The binder covered an exposed strand edge of LptC, the periplasmic protein of the LPS export ABC transporter, here from Catalimonadaceae. Glutamates and serines lay toward one end of this surface, and a largely nonpolar patch toward the other. Every structure and outcome described here came from a model's prediction, not from an experiment.

Target sequence: MTRWFYIWAFSIAAGLLWSCDDDSQSADTFKEYEGPVSETFNTEVLYSDSAQVRIKLQAQRQLQYESGDQDFPEGIYIEFFNEEGAKTTSIKANQGHYSKEENKYTATGNVVVKNLESGEKLETEVLHWERNKHSINTDRYVEIESEGGIFMGEGLEANEDFSSWEILEPTGDLLLN

Starting minibinder, 74 residues: ESILLEEAEDFLKDMDEKAFERFKQIAAVIDDSIEDIDAEKEDGDYYLYLYTKDADIIFKVDSSGKTTLRRDRK

The two are predicted to dock like this:
């Protein structure tokens, strides 16, 4: 169904003797279209529980695919809320991907997590949010800035509000600011 | 300081030396926020705890010397 939205930009009437003049777009042999089937700008996705918004995802550009996957090529910003409706955590990144099969968001590029309850800041290059597991994780290098110092290491596992996190391979070098 | 020093030293003597030095470095970063320290051994793994007002820091060391660092906010 959503394929028609995108195909209209490329469809050229078959059977015209003069042929389409748009650089053979009507002659494309793609029978299996793999590009996006929808594009939305300045989008907002809300995830609620018991009629309360728990998660808000914002993006400047969202691409939807026939598989149900999504791309966010111009960045993502995700906010998590507690039961009182207060924002607890934010995640910002330069790009995002949603896998429908895994129900998993992947944030990529200058990923910054801010925890408003602890004041901690986490930085990494790739961060996964596995919604079914309520898990936030990465196998990449992380830095967590906390009052008094910086924790560093390879790999992290955390819950969605970052009330609990674990660095899987902590490094010995702790930097004081 | 609820742990007797002699018992703690015996309890930790088989622990990996590099991992213990890292634990001491972590404790130094947290510094004046530490309210209590504890240690336990379970199934060959060592768990070292730093208790603060706002969080528990758990440093785990397995028998091979591999470590993890966990922070649980209260």
């Amino acid at each position: 169904m959503t394929r028609w939205f995108y195909i209209w930009a490329f469809s050229i009437a078959a059977g015209l003797l003069w042929s389409c003049d748009d650089d053979s777009q009507s002659a494309d042999t793609f029978k299996e279209y793999e590009g996006p089937v929808s594009e939305t700008f300045n989008t907002e996705v809300l995830y609620s529980d018991s009629a309360q918004v728990r998660i808000k995802l914002q993006a400047q550009r969202q691409l939807q695919y026939e598989s149900g996957d999504q791309d966010f090529p111009e960045g993502i910003y995700i906010e998590f809320f507690n039961e009182e409706g207060a924002k607890t955590t934010s995640i910002k990144a330069n790009q995002g991907h949603y896998s429908k099969e895994e129900n998993k968001y992947t944030a990529t590029g200058n990923v910054v997590v801010k925890n408003l309850e602890s004041g901690e800041k986490l930085e990494t290059e790739v961060l996964h949010w596995e919604r079914n597991k309520h898990s936030i994780n990465t196998d990449r290098y992380v830095e967590i800035e906390s009052e008094g110092g910086i924790f560093m290491g390879e790999g992290l596992e955390a819950n969605e509000d970052f009330s609990s996190w674990e660095i899987l391979e902590p490094t010995g070098d702790l930097l004081l600011n | 300081e609820s742990i007797l020093l002699e018992e703690a030293e015996d309890f930790l003597k088989d622990m990996d030396e590099k991992a213990f030095e890292r634990f001491k470095q972590i404790a130094a970063v947290i510094d004046d926020s530490i309210e209590d320290i504890d240690a336990e051994k379970e199934d060959g793994d060592y768990y070292l705890y730093l208790y603060t007002k706002d969080a528990d820091i758990i440093f785990k060391v397995d028998s091979s010397g591999k470590t993890t660092l966990r922070r649980d906010r209260k």

The binder's fifth strand ran along the target's edge, its Leu69, Arg71 and Arg73 forming backbone hydrogen bonds with target Ile167, Trp165 and Ser163, respectively. From the binder's second helix, Arg22, Ile26 and Val29 reached the target segment between Pro170 and Leu176. Each mutant was compared with the baseline, the best design up to that point.

## Mutant 1: L69I and R70Y

With L69I and R70Y in place, the binder was predicted to fall far short of the baseline. In the fifth strand, Leu69 had rested against target Phe151 and Pro170, while Arg70 had hydrogen-bonded to target Ser164 and lain against Glu166. The mutant could not be placed reliably on the target, so its contacts were unknown, and neither change could be blamed alone.

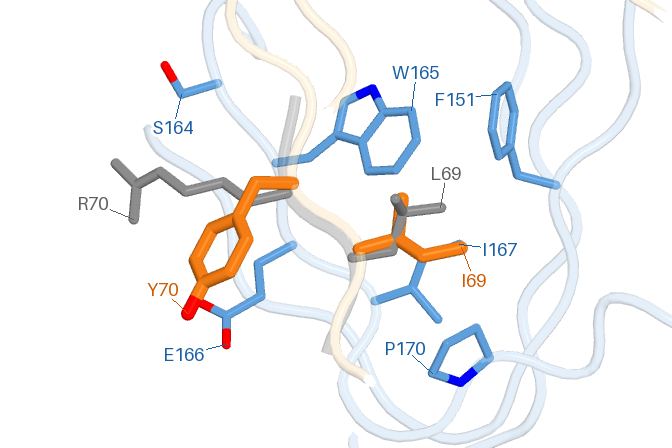
L69I and R70Y near target Phe151, Ser164, Glu166 and Pro170, with old side chains in gray, new ones in orange and target residues in blue. The close-ups each come from a single predicted structure, whose polar contacts are dashed; the discussion ignores those that don't recur across predictions.

## Mutant 2: D54K

When D54K was engineered into the binder, the target was expected to find it an essentially unchanged partner. Asp54, in a loop, had made no lasting contact with the target, whereas lysine formed a salt bridge with target Glu147. Binder Arg71 meanwhile lost its packing against target Glu120. Ion pairs at a rim often repay little more than the cost of shedding water, which may have applied here. The change was not kept.

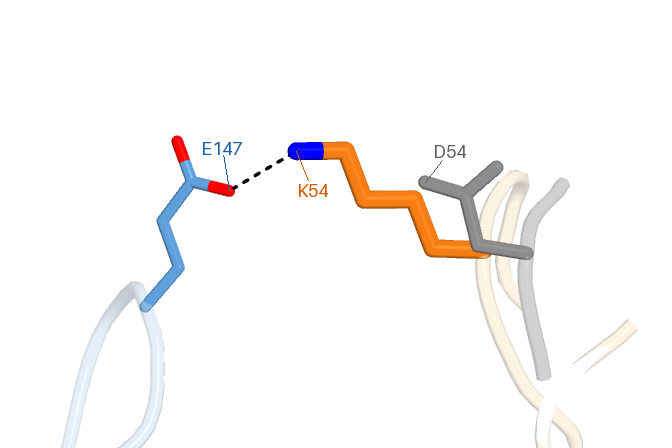
D54K beside target Glu147.

## Mutant 3: I26F and R70S

Set against the baseline, the I26F, R70S mutant was computed to bind far more weakly. In the second helix, phenylalanine met target Phe151 where isoleucine had met Leu174. Serine at strand position 70 still touched target Glu166 but lost the hydrogen bond to Ser164, and binder Arg71 no longer packed against target Glu120. Removing a positive charge beside a glutamate was a plausible cost, although the bulkier ring could also have contributed.

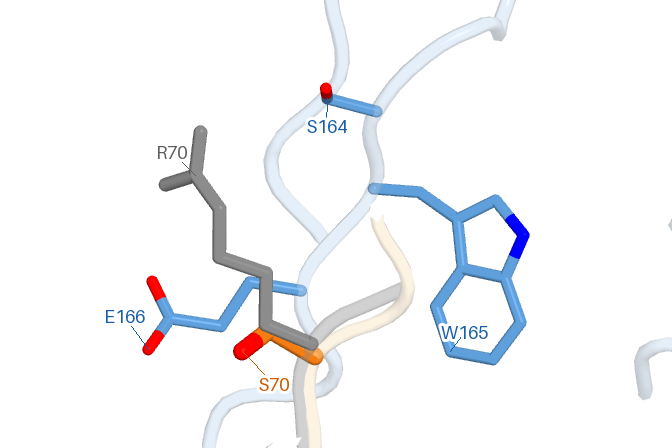
R70S near target Ser164, Trp165 and Glu166.

## Mutant 4: E9L

The E9L mutant's predicted binding surpassed that of the baseline. Neither glutamate nor leucine at this first-helix position kept in touch with the target, so direct contacts did not explain the gain. Elsewhere, binder Arg22 settled against target Pro170, Gln25 hydrogen-bonded to the backbone of target Leu174, and Ile26 reached target Phe151, while Arg71 lost its packing on target Glu120. Leucine may have altered how the binder's helices sat. E9L was carried forward in the new baseline.

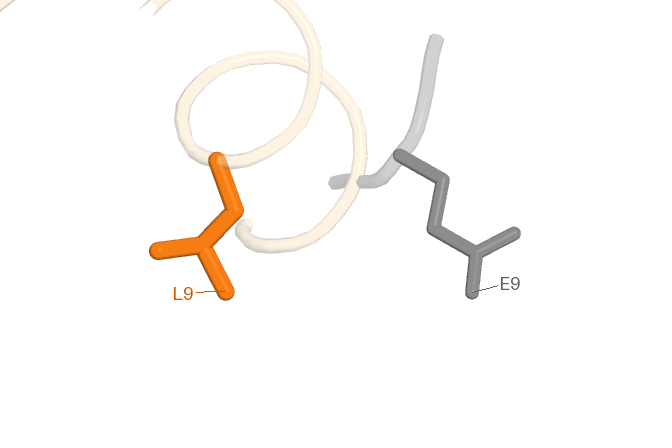
E9L, with the old binder laid onto the new pose and no target residue near enough to draw.

## Mutant 5: R22E and V29S

With R22E and V29S in the second helix, the modelled binder underperformed the baseline. Arg22 had hydrogen-bonded to the backbone of target Pro170 and Gly172; glutamate, unable to donate such bonds, only brushed them. Position 29 grazed target Gly148 before and after, with serine also skimming Gly149. Binder Gln25 moved its hydrogen bond from the backbone of target Leu174 to that of Asp173, and binder Ile30 met target Phe151. The lost arginine bonds seemed the likelier cause, though the changes were not separated.

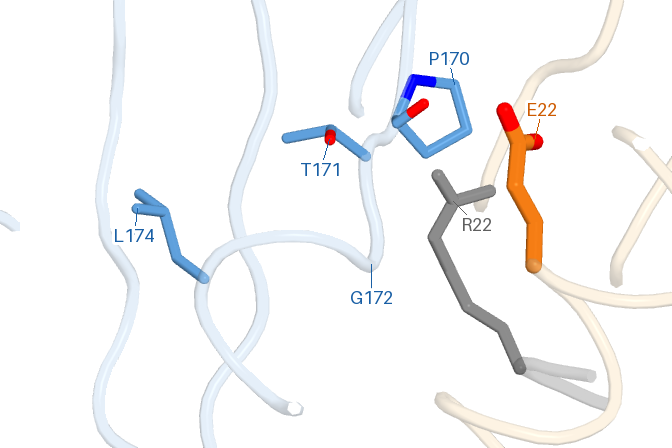
R22E near target Pro170, Thr171 and Gly172.

## Mutant 6: R73N

Once R73N was introduced, the target was predicted to find the binder a looser partner. Arg73, at the end of the fifth strand, had formed a salt bridge with target Glu117 and lain against Ser118 and Ser163. Asparagine preserved the backbone bond and packing at Ser163 but lost the others, suggesting that the side chain's reach and charge added something beyond strand pairing.

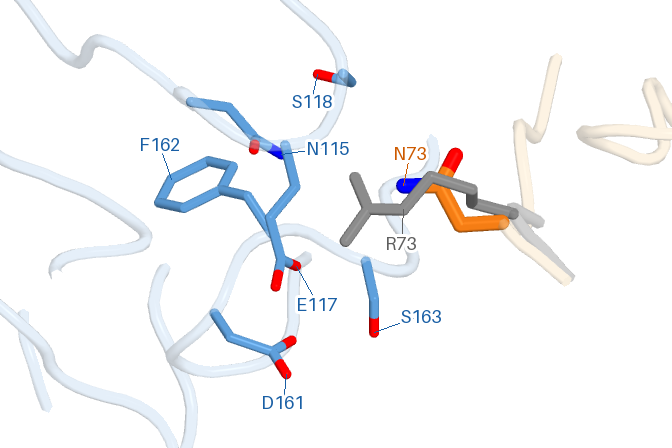
R73N near target Glu117, Ser118 and Ser163.

## Mutant 7: R73Y

Between the R73Y mutant and the baseline, the mutant was the weaker predicted binder. Tyrosine retained the packing on target Ser118 and Ser163 and the backbone bond, but not the salt bridge to Glu117. Nearby, binder Arg71 regained packing on target Glu120 and lost its bond to the backbone of target Ser163. Bulk at position 73 apparently could not stand in for charge.

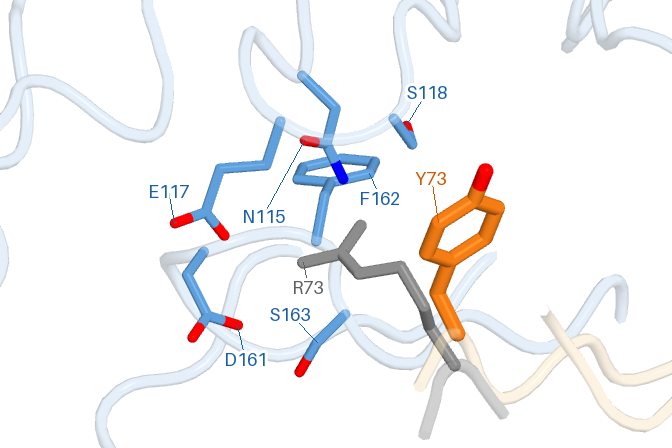
R73Y near target Glu117, Ser118 and Ser163.

## Mutant 8: L69I and R70E

The computed binding of the L69I, R70E mutant fell far below the baseline's. Isoleucine reproduced leucine's contacts with target Phe151, Pro170 and Ile167. Glutamate kept the hydrogen bond to target Ser164, but set a negative charge beside Glu166, with which Arg70 formed a salt bridge in this baseline. Repulsion was the natural inference, consistent with the poor showing of the earlier mutants lacking Arg70, although a cost from isoleucine's branching could not be excluded.

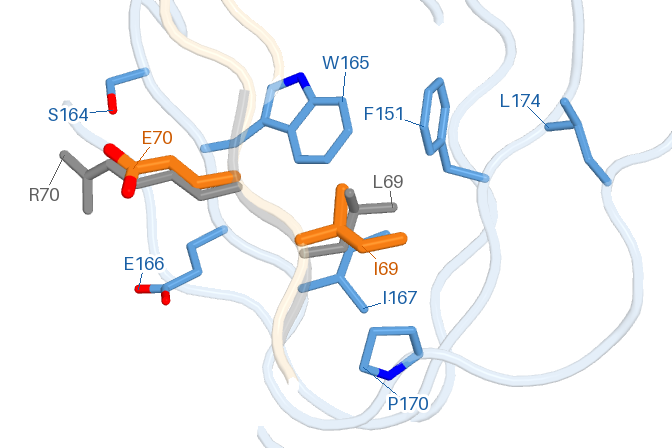
L69I and R70E near target Phe151, Ser164, Glu166 and Pro170.

## Mutant 9: L69F

With L69F in place, the binder appeared in the prediction to trail the baseline. Phenylalanine kept the backbone bond to target Ile167 and the packing on Phe151 and Pro170, and also reached Trp165. However, binder Gln25 lost its hydrogen bond to the backbone of target Leu174. The larger ring may have nudged the second helix, outweighing the added nonpolar contact.

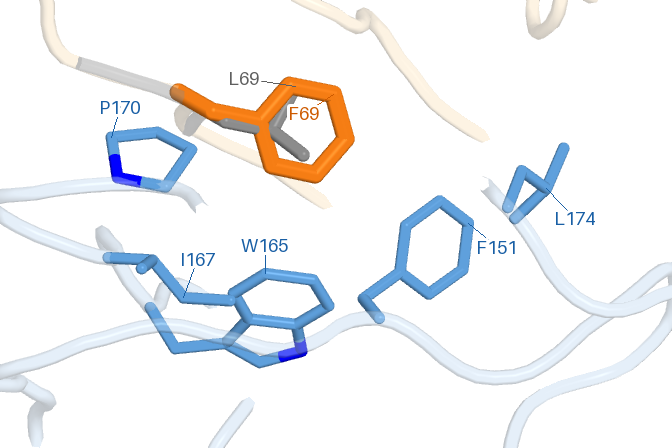
L69F among target Phe151, Trp165, Ile167 and Pro170.

## Mutant 10: R22Q and R73E

Engineering in R22Q and R73E gave the target what was expected to be a looser partner. Glutamine kept the helix's hydrogen bond to the backbone of target Pro170 but merely touched Gly172. Binder Glu73 stayed paired with target Ser163 and gained a hydrogen bond to Asn115, yet faced Glu117 with a like charge in place of a salt bridge. Binder Val29 also replaced Ile26 against target Phe151. Either change could have accounted for the decline.

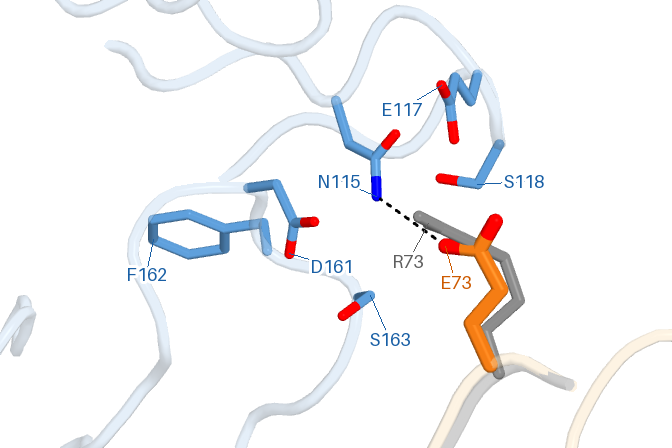
R73E near target Asn115, Glu117 and Ser163.

## Mutant 11: D72F

Compared with the baseline, the D72F mutant was predicted to bind far more weakly. Asp72, in the fifth strand, had hydrogen-bonded to target Ser164, which a phenylalanine side chain cannot do. No trustworthy arrangement of the complex emerged, so a need for a small polar residue here remained an inference.

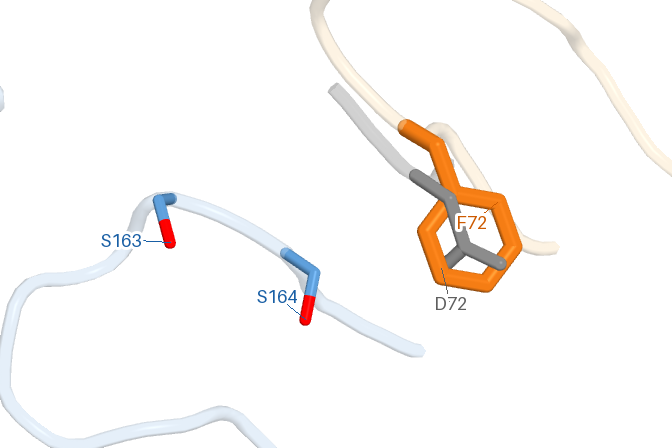
D72F near target Ser163 and Ser164.

## Mutant 12: R71Y

The R71Y mutant's modelled binding underperformed the baseline. Arg71 had formed a salt bridge with target Glu120 and hydrogen bonds to the backbone of Phe162 and Ser163. Tyrosine retained the strand pairing and packing with target Trp165, which binder Leu69 now touched as well, but offered Glu120 only a hydrogen bond and lost the bonds to Phe162 and Ser163. The site seemed to prefer a cation.

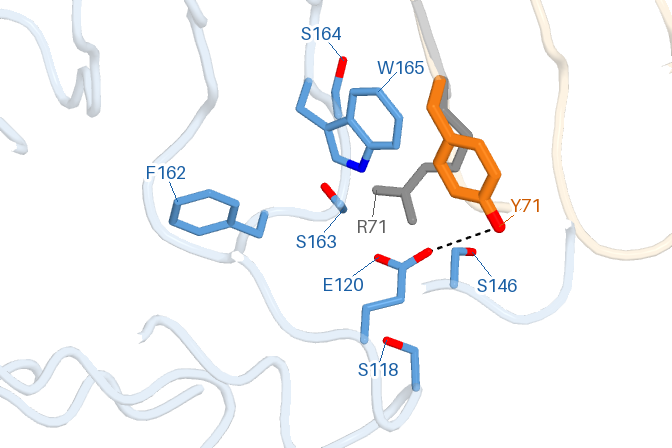
R71Y near target Glu120, Phe162, Ser163 and Trp165.

## Mutant 13: I26R and R71K

With I26R and R71K in place, the binder was predicted to outbind the baseline. Ile26 had lain against target Phe151, whereas arginine found no stable partner on the target. Lysine kept the salt bridge to target Glu120 and the pairing and packing with Trp165, and hydrogen-bonded to Ser146 instead of Phe162 and Ser163.

The binder also shifted on the target. Its Glu1 formed a backbone bond with target Asn177, and its Ser2 engaged target Asp173 and Leu176, while its Arg22 lost packing on target Pro170 and Thr171 and the bond to Gly172. The newly engaged amino terminus may have supplied the gain, but neither change could be credited alone. Both joined E9L in the baseline.

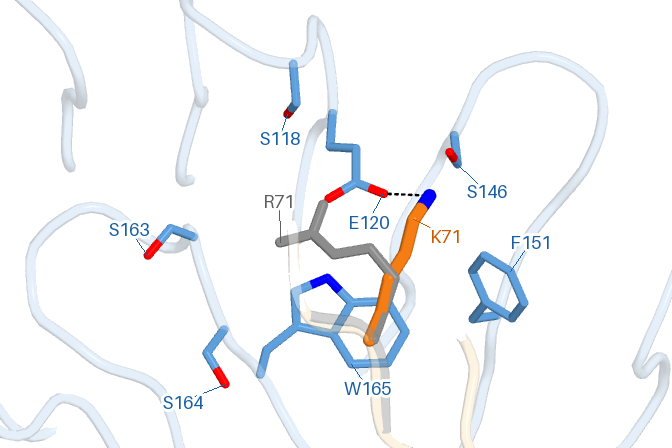
R71K near target Glu120, Ser146 and Trp165.

## Mutant 14: A27L

When A27L was added, the target was computed to find the binder a much looser partner. Ala27, in the second helix, had just grazed target Leu175, and leucine held no steady contact. Binder Phe59 gained packing on target Leu174, but binder Glu1 and Ser2 lost their bonds to target Asn177 and Asp173 and the packing on Leu176. The larger side chain may have crowded out the amino terminus.

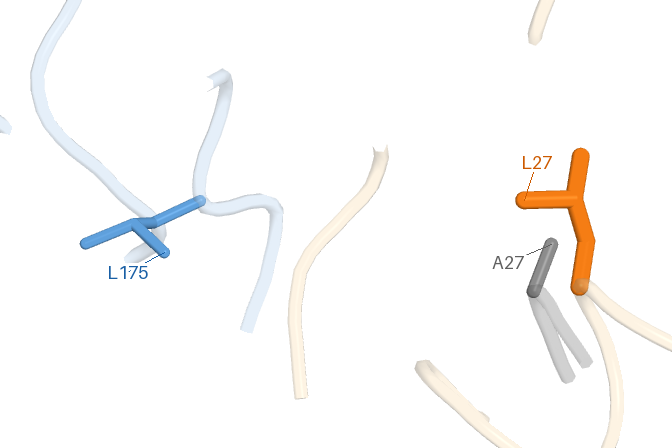
A27L beside target Leu175.

## Mutant 15: D31Y and D72L

Against the baseline, the D31Y, D72L mutant was by far the weaker predicted binder. Asp31, in a loop, had lightly touched target Leu175, and Asp72 had hydrogen-bonded to target Ser164. The mutant's placement was too uncertain for new contacts to be read. The resemblance to D72F pointed toward position 72, without clearing D31Y.

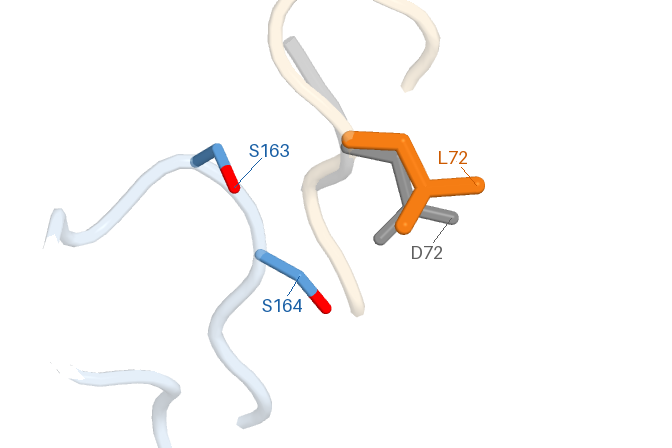
D72L near target Ser163 and Ser164.

## Mutant 16: R73L

The R73L mutant's predicted binding lagged far behind the baseline's. Leucine stayed paired with target Ser163 but gave up Ser118 and the salt bridge to Glu117. Farther off, binder Glu1 and Leu5 lost their backbone bonds to target Asn177 and Gly172, and new packing by binder Asp31 and Lys71 evidently did not compensate. Lost positive charge again fitted the outcome, as it had for every replacement of Arg73.

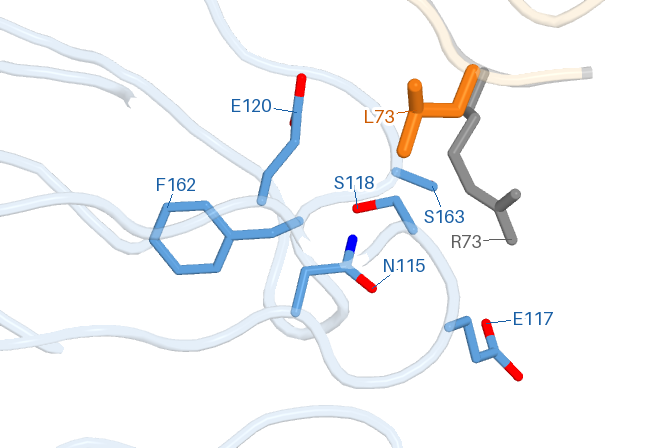
R73L near target Glu117, Ser118 and Ser163.

## The best design and what the predictions favored

The best design was mutant 13, carrying E9L, I26R and R71K. It was predicted to bind far better than the starting design, and its interface was modelled with confidence.

Final sequence: ESILLEEALDFLKDMDEKAFERFKQRAAVIDDSIEDIDAEKEDGDYYLYLYTKDADIIFKVDSSGKTTLRKDRK

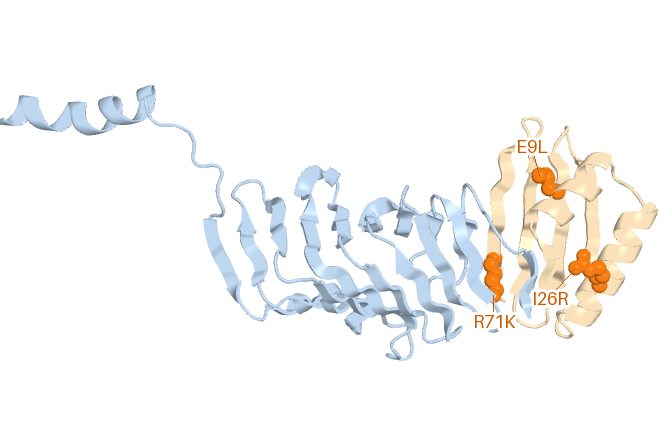
The final complex, with the target in pale blue, the binder in pale orange and the side chains changed by E9L, I26R and R71K as orange spheres.

The predictions favored a binder strand paired with the target's edge from Ser163 to Ile167, with a cation facing each nearby glutamate: Arg70 by target Glu166, lysine or arginine at 71 by target Glu120, and Arg73 by target Glu117. Leucine suited position 69, against target Phe151 and Pro170, and aspartate suited position 72, beside target Ser164. At the other end, the binder's amino terminus bonded to the target backbone between Gly172 and Asn177, while its nonpolar Ile3, Leu5, Phe23, Ile30, Ile34 and Leu50 covered the target's leucines there. Leu9 was favored without steady target contact, as was Arg26 in the company of Lys71.

The changes to avoid, by these predictions, were neutral or acidic residues at the strand's cationic positions (though Arg70 was never changed alone), hydrophobic residues at 72, and added bulk at 27 or 69.